# Editing a minibinder against a cyanobacterial putative chaperone

The target is an inactive metal-dependent protease and putative molecular chaperone from Cyanophyceae.

Target sequence: MTVPPSISSPDESLGLALHSATGQLGLALQRGETLLHQQAWELDRQLLNQLHGCLADFFPYQQWSQLNYLAVAQGPGSFTSVRIGMVTARTLAQQLQIPLFPISTLACFAQSLINICNNGELLAVTMSATRGYLYGALYRIAEGTLITLDGDRLWLPEDWQQFMEDKQVEQVHRVPDRLGINAPQLLTLARQRWLLGDRPHWSAAQPFYGMSPTDPVVN

Starting binder sequence: MKLSSKELRKEIINLMRNLYKDVLSKKGDKKEKRKVFKDSMEFVGIKDEEEIEKIIDKIEKEE

A model of the two together, with the target as the first chain:
């Protein structure tokens, strides 16, 4: 027996996503569940000096007042690139007075894989980290929805391999080097929260931290 | 190529200048725009209020 959905107008909310966790910048624009536009650029070290122009080209400034929310990849990812995207998204959300959804880079990629997974299947995603570590997360697929079982964490590769074996995870994927193309999946995940009434304030958006600066010295 | 922390700081300030001039609301109160800029600078680690005000003043003189 299903619980009736809330009585509301069809969702016409307009969301814009910014994905800069890798060297590929991704932007996406979506109304309701309909992707209107997406674009990716191979910027690498040019991100900082070209992001403003890419935004203006992608969605003209005059139309920005139409946005209802922003989504941004919070990491894990390139330390500098994630922060550039985050500060840009925070600045825009503050000016526009709209919610900003920080979304896990790993969850975003996992969402892009959902159609190749069976219902009930475990899905794990990793990303290379510094000094031979990796970031990893574990999800379950339930009727097209991504359910987080173990969120973003830093792992030694041997511990991660053991964890995958213990859970008998069949779908284990390392993120590719270019993730900006997954900007639409940031909006897929953000919209799920939007429909539940979540309205995160821009000031709460923070980049993912895998290790504290005050952790033990590493040689 | 990685920029030095001084060079990275200059590039971040330039990005924020462009957002201040071209993307932020043109109808907004100057106080509101300055607050947005200040909050963004603090996020990237530029927390010296006197320094931030010097940067804002320089940007506004260029207008």
């Amino acid at each position: 027996m299903t619980v009736p959905p809330s009585i509301s107008s069809p969702d016409e909310s307009l969301g814009l996503a910014l994905h800069s966790a890798t060297g590929q910048l991704g932007l996406a624009l979506q109304r309701g569940e309909t992707l209107l536009h997406q674009q990716a650029w191979e910027l690498d070290r040019q991100l900082l000096n070209q992001l403003h122009g890419c935004l203006a080209d992608f969605f003209p400034y005059q139309q920005w007042s139409q946005l209802n929310y922003l989504a941004v990849a919070q990491g894990p990812g390139s330390f500098t690139s994630v922060r550039i995207g985050m500060v840009t998204a925070r600045t825009l959300a503050q000016q526009l007075q709209i919610p900003l959804f920080p979304i896990s880079t790993l969850a975003c990629f996992a969402q892009s894989l959902i159609n190749i997974c069976n219902n009930g299947e475990l899905l794990a995603v990793t990303m290379s980290a510094t000094r031979g570590y990796l970031y990893g997360a574990l999800y379950r697929i339930a009727e097209g929805t991504l359910i987080t079982l173990d969120g973003d964490r830093l792992w030694l590769p041997e511990d991660w391999q053991q964890f995958m074996e213990d859970k008998q995870v069949e779908q284990v994927h390392r993120v590719p080097d270019r993730l900006g193309i997954n900007a639409p999946q940031l909006l897929t995940l953000a919209r799920q929260r939007w429909l539940l009434g979540d309205r995160p304030h821009w000031s709460a958006a923070q980049p993912f931290y895998g290790m504290s600066p005050t952790d033990p010295v590493v040689n | 190529m990685k920029l030095s922390s001084k060079e990275l700081r200059k590039e971040i300030i330039n990005l924020m200048r462009n957002l201040y001039k071209d993307v932020l609301s043109k109808k907004g109160d100057k106080k509101e725009k300055r607050k947005v800029f200040k909050d963004s600078m603090e996020f990237v680690g530029i927390k010296d209020e006197e320094e931030i005000e010097k940067i804002i003043d320089k940007i506004e003189k260029e207008e």

All structures and effects described here come from computation, and none has been measured in the laboratory.

## Round 1: p.Met1Gly

Problem: The binder begins with a methionine in a loop. What happens when p.Met1Gly removes its side chain?

Solution: The edit is predicted to be tolerated but brings no gain, so the parent sequence stays. Met1 has no stable contact with the target, and Gly1 only grazes target Arg45, so there is probably little to lose.

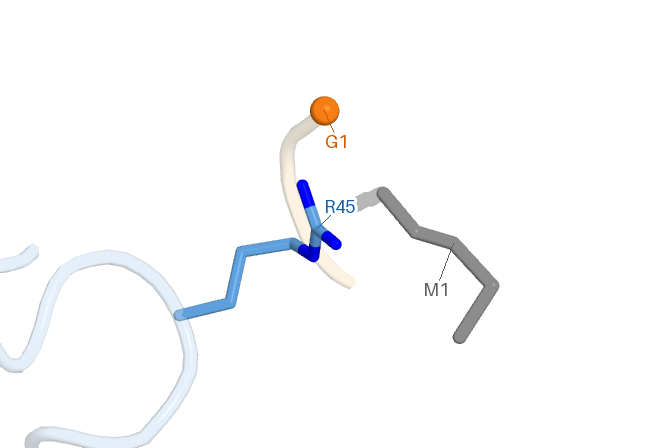
The p.Met1Gly site, with the old side chain in gray, the new residue in orange and target Arg45 in blue. Here and below, any dashes link polar atoms that lie close in one sampled model; the text goes by what most predictions agree on, which may be fewer bonds.

## Round 2: p.Leu19Tyr

Problem: In the binder's first helix, p.Leu19Tyr exchanges a branched aliphatic side chain for a hydroxyl-bearing ring. How does the design respond?

Solution: Predicted affinity decreases, and the edit is dropped. Leu19 rests against target Thr88, whereas the tyrosine variant cannot be placed reliably on the target. The ring may be too bulky for the space that leucine fills.

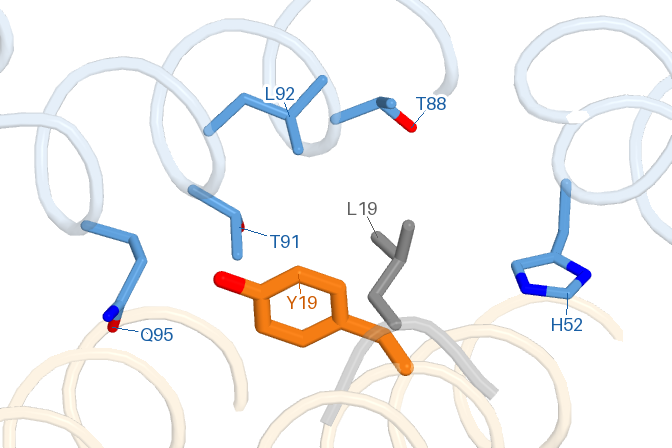
The p.Leu19Tyr variant laid onto the parent's pose, with target His52, Thr88, Thr91, Leu92 and Gln95.

## Round 3: p.Met1Pro

Problem: Does it matter if p.Met1Pro starts the binder with a rigid ring?

Solution: It does: the variant scores below the parent sequence, and Met1 remains. Although methionine has no lasting target partner, proline leaves the binding arrangement uncertain. The contacts do not explain why glycine is accepted here and proline is not.

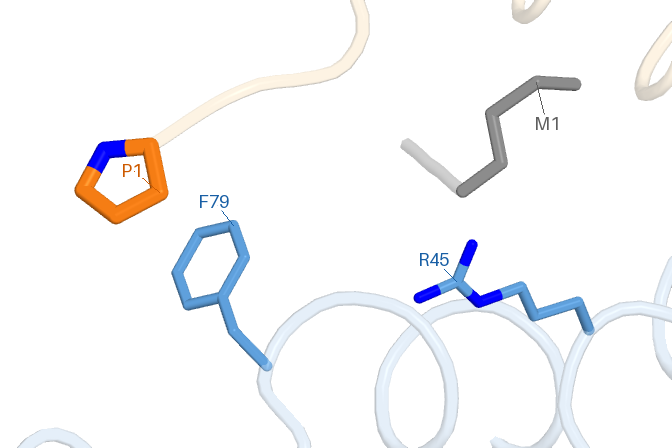
The p.Met1Pro variant superimposed on the parent's pose, beside target Arg45 and Phe79.

## Round 4: p.Glu32Arg

Problem: In the binder's second helix, p.Glu32Arg turns a negative side chain into a longer, positive one. What follows?

Solution: Predicted affinity increases greatly, and this variant becomes the parent sequence. Glu32 makes no consistent contact, but Arg32 lies against target Gln95 and Gln97 and forms a hydrogen bond with Gln97. Arginine plausibly suits these amides because it combines long reach with a tip that donates hydrogen bonds.

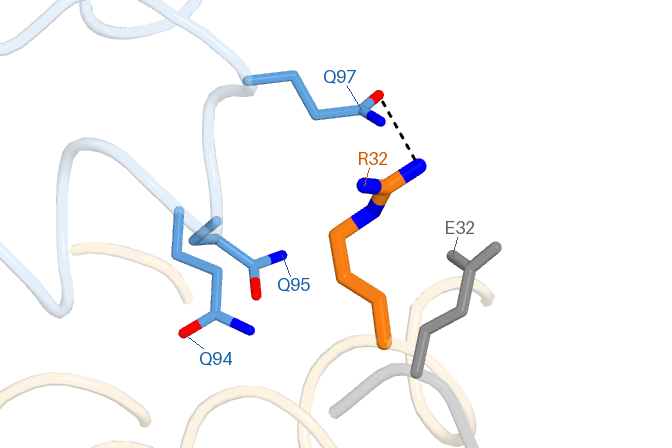
The p.Glu32Arg edit with target Gln94, Gln95 and Gln97.

## Round 5: p.Arg32Asn

Problem: Asparagine is also polar, though short and neutral. How does p.Arg32Asn fare at the same binder position?

Solution: It scores far below the parent sequence and is discarded. Asn32 merely brushes target Gln95, and both the packing and the hydrogen bond with target Gln97 disappear. A polar group seems of little use here without the length to deliver it.

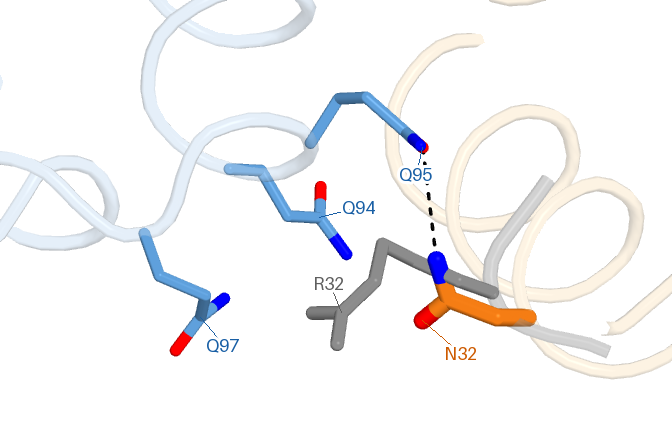
The p.Arg32Asn edit beside target Gln94, Gln95 and Gln97.

## Round 6: p.Arg32Leu

Problem: What if p.Arg32Leu makes this second-helix position hydrophobic?

Solution: The edit is predicted to be damaging, so Arg32 stays. Leu32 still meets target Gln95 but loses Gln97, to which its side chain cannot hydrogen-bond.

Elsewhere, binder Leu19 gains contact with target Thr91, and binder Tyr20 packs and hydrogen-bonds with target Gln95. Against that, binder Asp22 loses its hydrogen bond to target His52, while binder Val36 and Val44 part from target Gln95 and Val87, respectively. Together, the variants at position 32 suggest that reach and hydrogen-bond donation both matter.

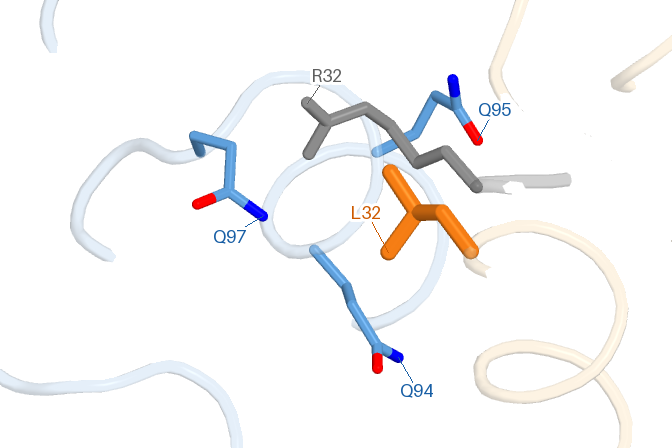
The p.Arg32Leu edit near target Gln94, Gln95 and Gln97.

## Round 7: p.Leu24Lys

Problem: Late in the binder's first helix, p.Leu24Lys introduces a positive charge. Which way does the prediction move?

Solution: Predicted affinity decreases, and leucine is retained. Leu24 nestles against target Leu92 and Gln95, whereas Lys24 only skims target Leu96. Binder Val23 picks up target Gln95 and Leu96, and target His52 trades packing with binder Asp22 for binder Leu15. These adjustments apparently fail to repay the lost hydrophobic contact.

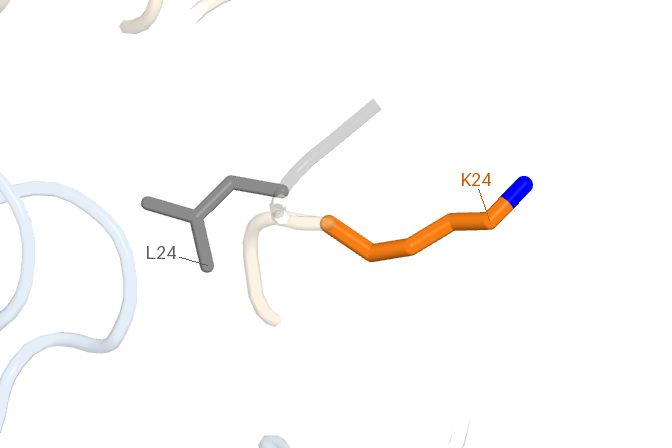
The p.Leu24Lys edit, with the old binder laid onto the new pose and no target residue near enough to draw.

## Round 8: p.Leu19Lys

Problem: How does the binder's first helix take p.Leu19Lys, which supplies a flexible, charged side chain?

Solution: This edit is predicted to be severely damaging and is not kept. In the parent sequence, Leu19 contacts target His52 and Thr88; with lysine, no dependable complex emerges. Burying a charge is costly, and since tyrosine also does poorly, the site probably prefers a compact, nonpolar residue.

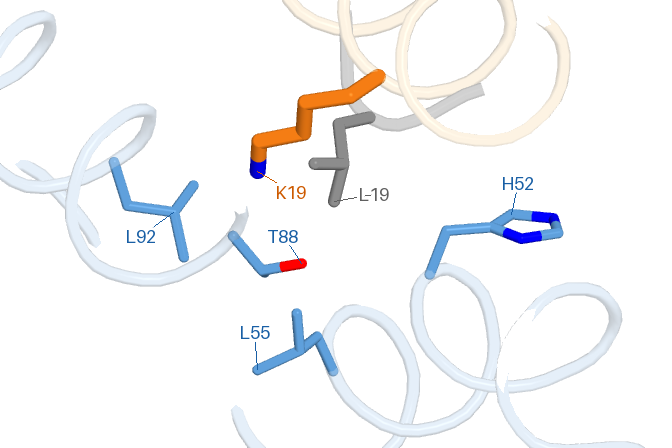
The p.Leu19Lys variant laid onto the parent's pose, with target His52, Leu55, Thr88 and Leu92.

## Round 9: p.Asn18Ser

Problem: One binder residue earlier, p.Asn18Ser swaps an amide for a smaller hydroxyl side chain. How much difference does that make?

Solution: Predicted affinity decreases sharply, so Asn18 stays. Asparagine sits against target His52, while the serine variant's placement is uncertain. Serine may be too short to maintain that contact, although this alone hardly explains so large a drop.

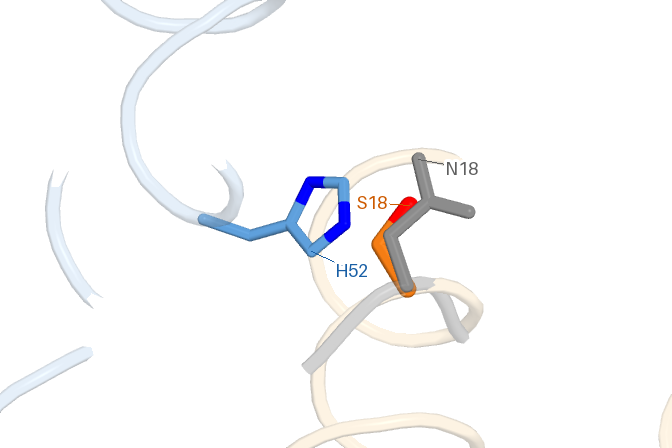
The p.Asn18Ser edit with target His52.

## Round 10: p.Phe43Lys

Problem: What comes of replacing an aromatic ring in the binder's second helix through p.Phe43Lys?

Solution: The variant scores far below the parent sequence and is set aside. Phe43 fits among target Met86, Val87, Arg90 and Pro207, but the lysine variant finds no convincing fit. A broad ring likely covers this largely nonpolar patch in a way that a thin, charged chain cannot.

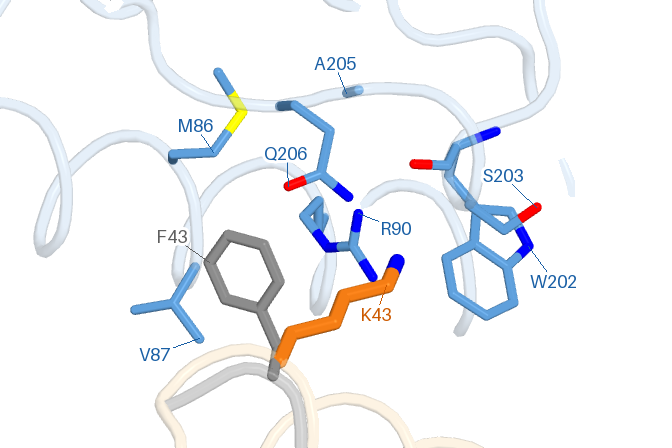
The p.Phe43Lys variant overlaid on the parent's pose, with target residues including Met86, Val87, Arg90 and Trp202.

## Round 11: p.Ser25Phe

Problem: At the end of the binder's first helix, p.Ser25Phe adds a large ring. Does the extra bulk change anything?

Solution: Predicted affinity is essentially unchanged, and serine is kept. Ser25 lightly touches target Tyr61, whereas Phe25 leans on target Gln95. A new contact need not bring a gain, perhaps because much of the ring remains exposed.

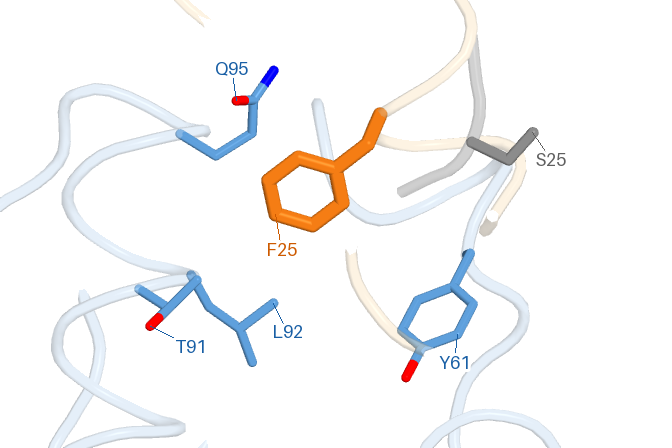
The p.Ser25Phe edit with target Tyr61, Thr91, Leu92 and Gln95.

## Round 12: p.Lys26Ile

Problem: In the loop after the binder's first helix, p.Lys26Ile trades a charge for a branched hydrocarbon. What is the effect?

Solution: The edit is predicted to be advantageous and joins Arg32 in the parent sequence. Lys26 scarcely reaches target Tyr61, but Ile26 settles against target Trp64 and Leu96. This hydrophobic match seems to outweigh the contacts lost between binder Met16 and target Thr91, and between binder Asp39 and target Trp202.

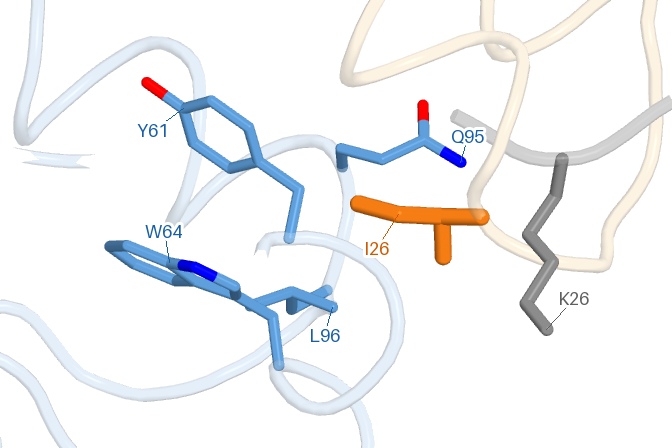
The p.Lys26Ile edit, with the old binder laid onto the new pose, near target Tyr61, Trp64, Gln95 and Leu96.

## Round 13: p.Leu15Phe

Problem: In the binder's first helix, p.Leu15Phe enlarges a side chain while keeping it nonpolar. Where does the variant land?

Solution: It scores above the parent sequence and takes its place. Leu15 contacts target Leu48; Phe15 keeps that partner and extends to target Leu51 and Ile84, probably filling the hydrophobic surface more fully. Meanwhile, binder Lys33 gains contact with target Gln95, and binder Glu11 eases away from target Leu48.

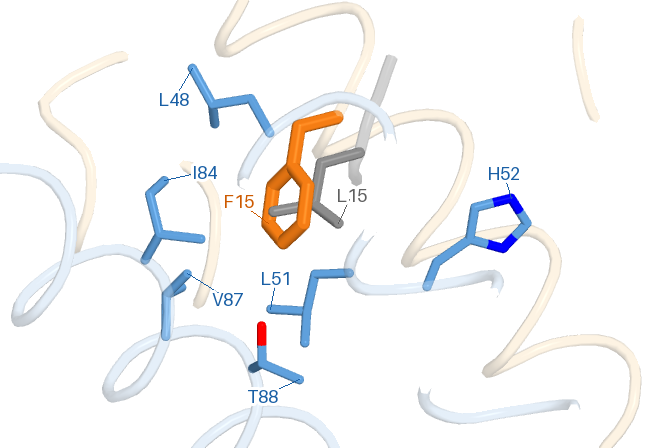
The p.Leu15Phe edit among target Leu48, Leu51, His52, Ile84, Val87 and Thr88.

## Round 14: p.Glu11Asp

Problem: What happens when p.Glu11Asp shortens an acidic side chain in the binder's first helix?

Solution: The variant scores about level with the parent sequence, which keeps Glu11. Both side chains make only glancing contact with target Leu48, so their length appears to matter little.

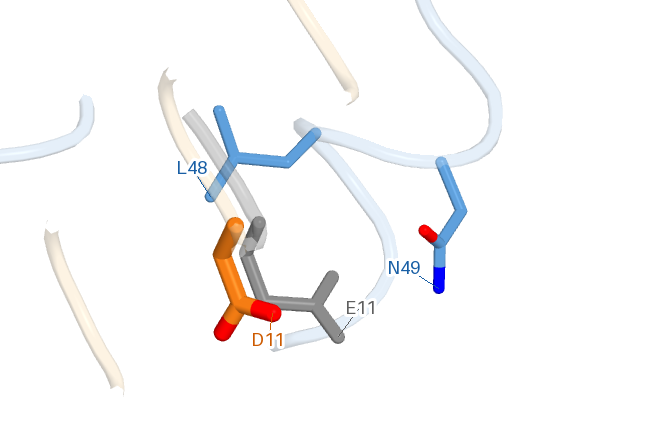
The p.Glu11Asp edit beside target Leu48 and Asn49.

## Round 15: p.Asn18Asp

Problem: In the same helix, p.Asn18Asp adds a negative charge with little change of shape. How is it received?

Solution: It is predicted to be tolerated, without a gain that would carry it forward. Asp18 lies against target His52 just as Asn18 does. Taken with the serine result, this suggests that size and shape count for more than charge here.

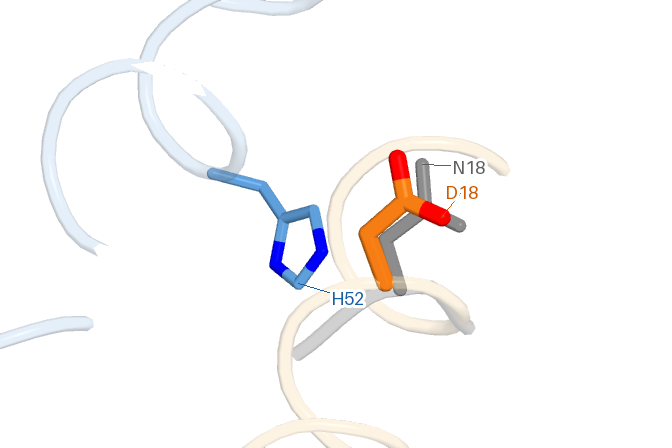
The p.Asn18Asp edit next to target His52.

## The resulting design and what the target favors

The best design carries p.Leu15Phe, p.Lys26Ile and p.Glu32Arg, and scores far above the starting binder, with a confidently predicted interface.

Final binder sequence: MKLSSKELRKEIINFMRNLYKDVLSIKGDKKRKRKVFKDSMEFVGIKDEEEIEKIIDKIEKEE

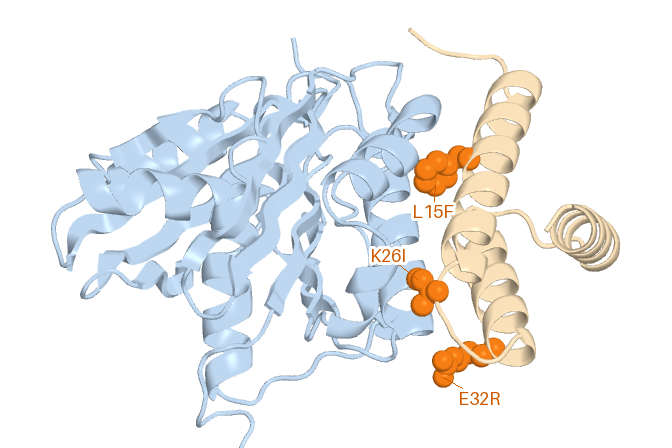
The whole final complex, with the target in pale blue, the binder in pale orange and side chains that differ from the start as orange spheres.

The predictions favor a hydrophobic binder face with side chains sized to each site. Position 15 benefits from an aromatic ring against target Leu48, Leu51 and Ile84, and position 19 suits leucine against target Thr88 and Thr91. Binder Phe43 covers target Met86, Val87, Arg90 and Pro207, with binder Met16 and Val44 also meeting Val87. In the binder's loop, nonpolar Ile26 ends up against target Gln95 and Leu96.

Polar residues complete the interface. Binder Asp22, Asp39 and Ser40 hydrogen-bond to target Tyr61, Gln94 and Thr91, respectively, though no edit tests them. Position 18 favors an asparagine-sized side chain beside target His52. Arginine is the best residue tried at position 32, but its contacts with target Gln95 and Gln97 do not persist in the final model, so the reason remains tentative.

The predictions argue against lysine at binder positions 19, 24 and 43, tyrosine at 19, serine at 18, proline at 1, and the shorter side chains tried at 32. They favor adding nonpolar bulk where it meets nonpolar target residues, as at positions 15 and 26.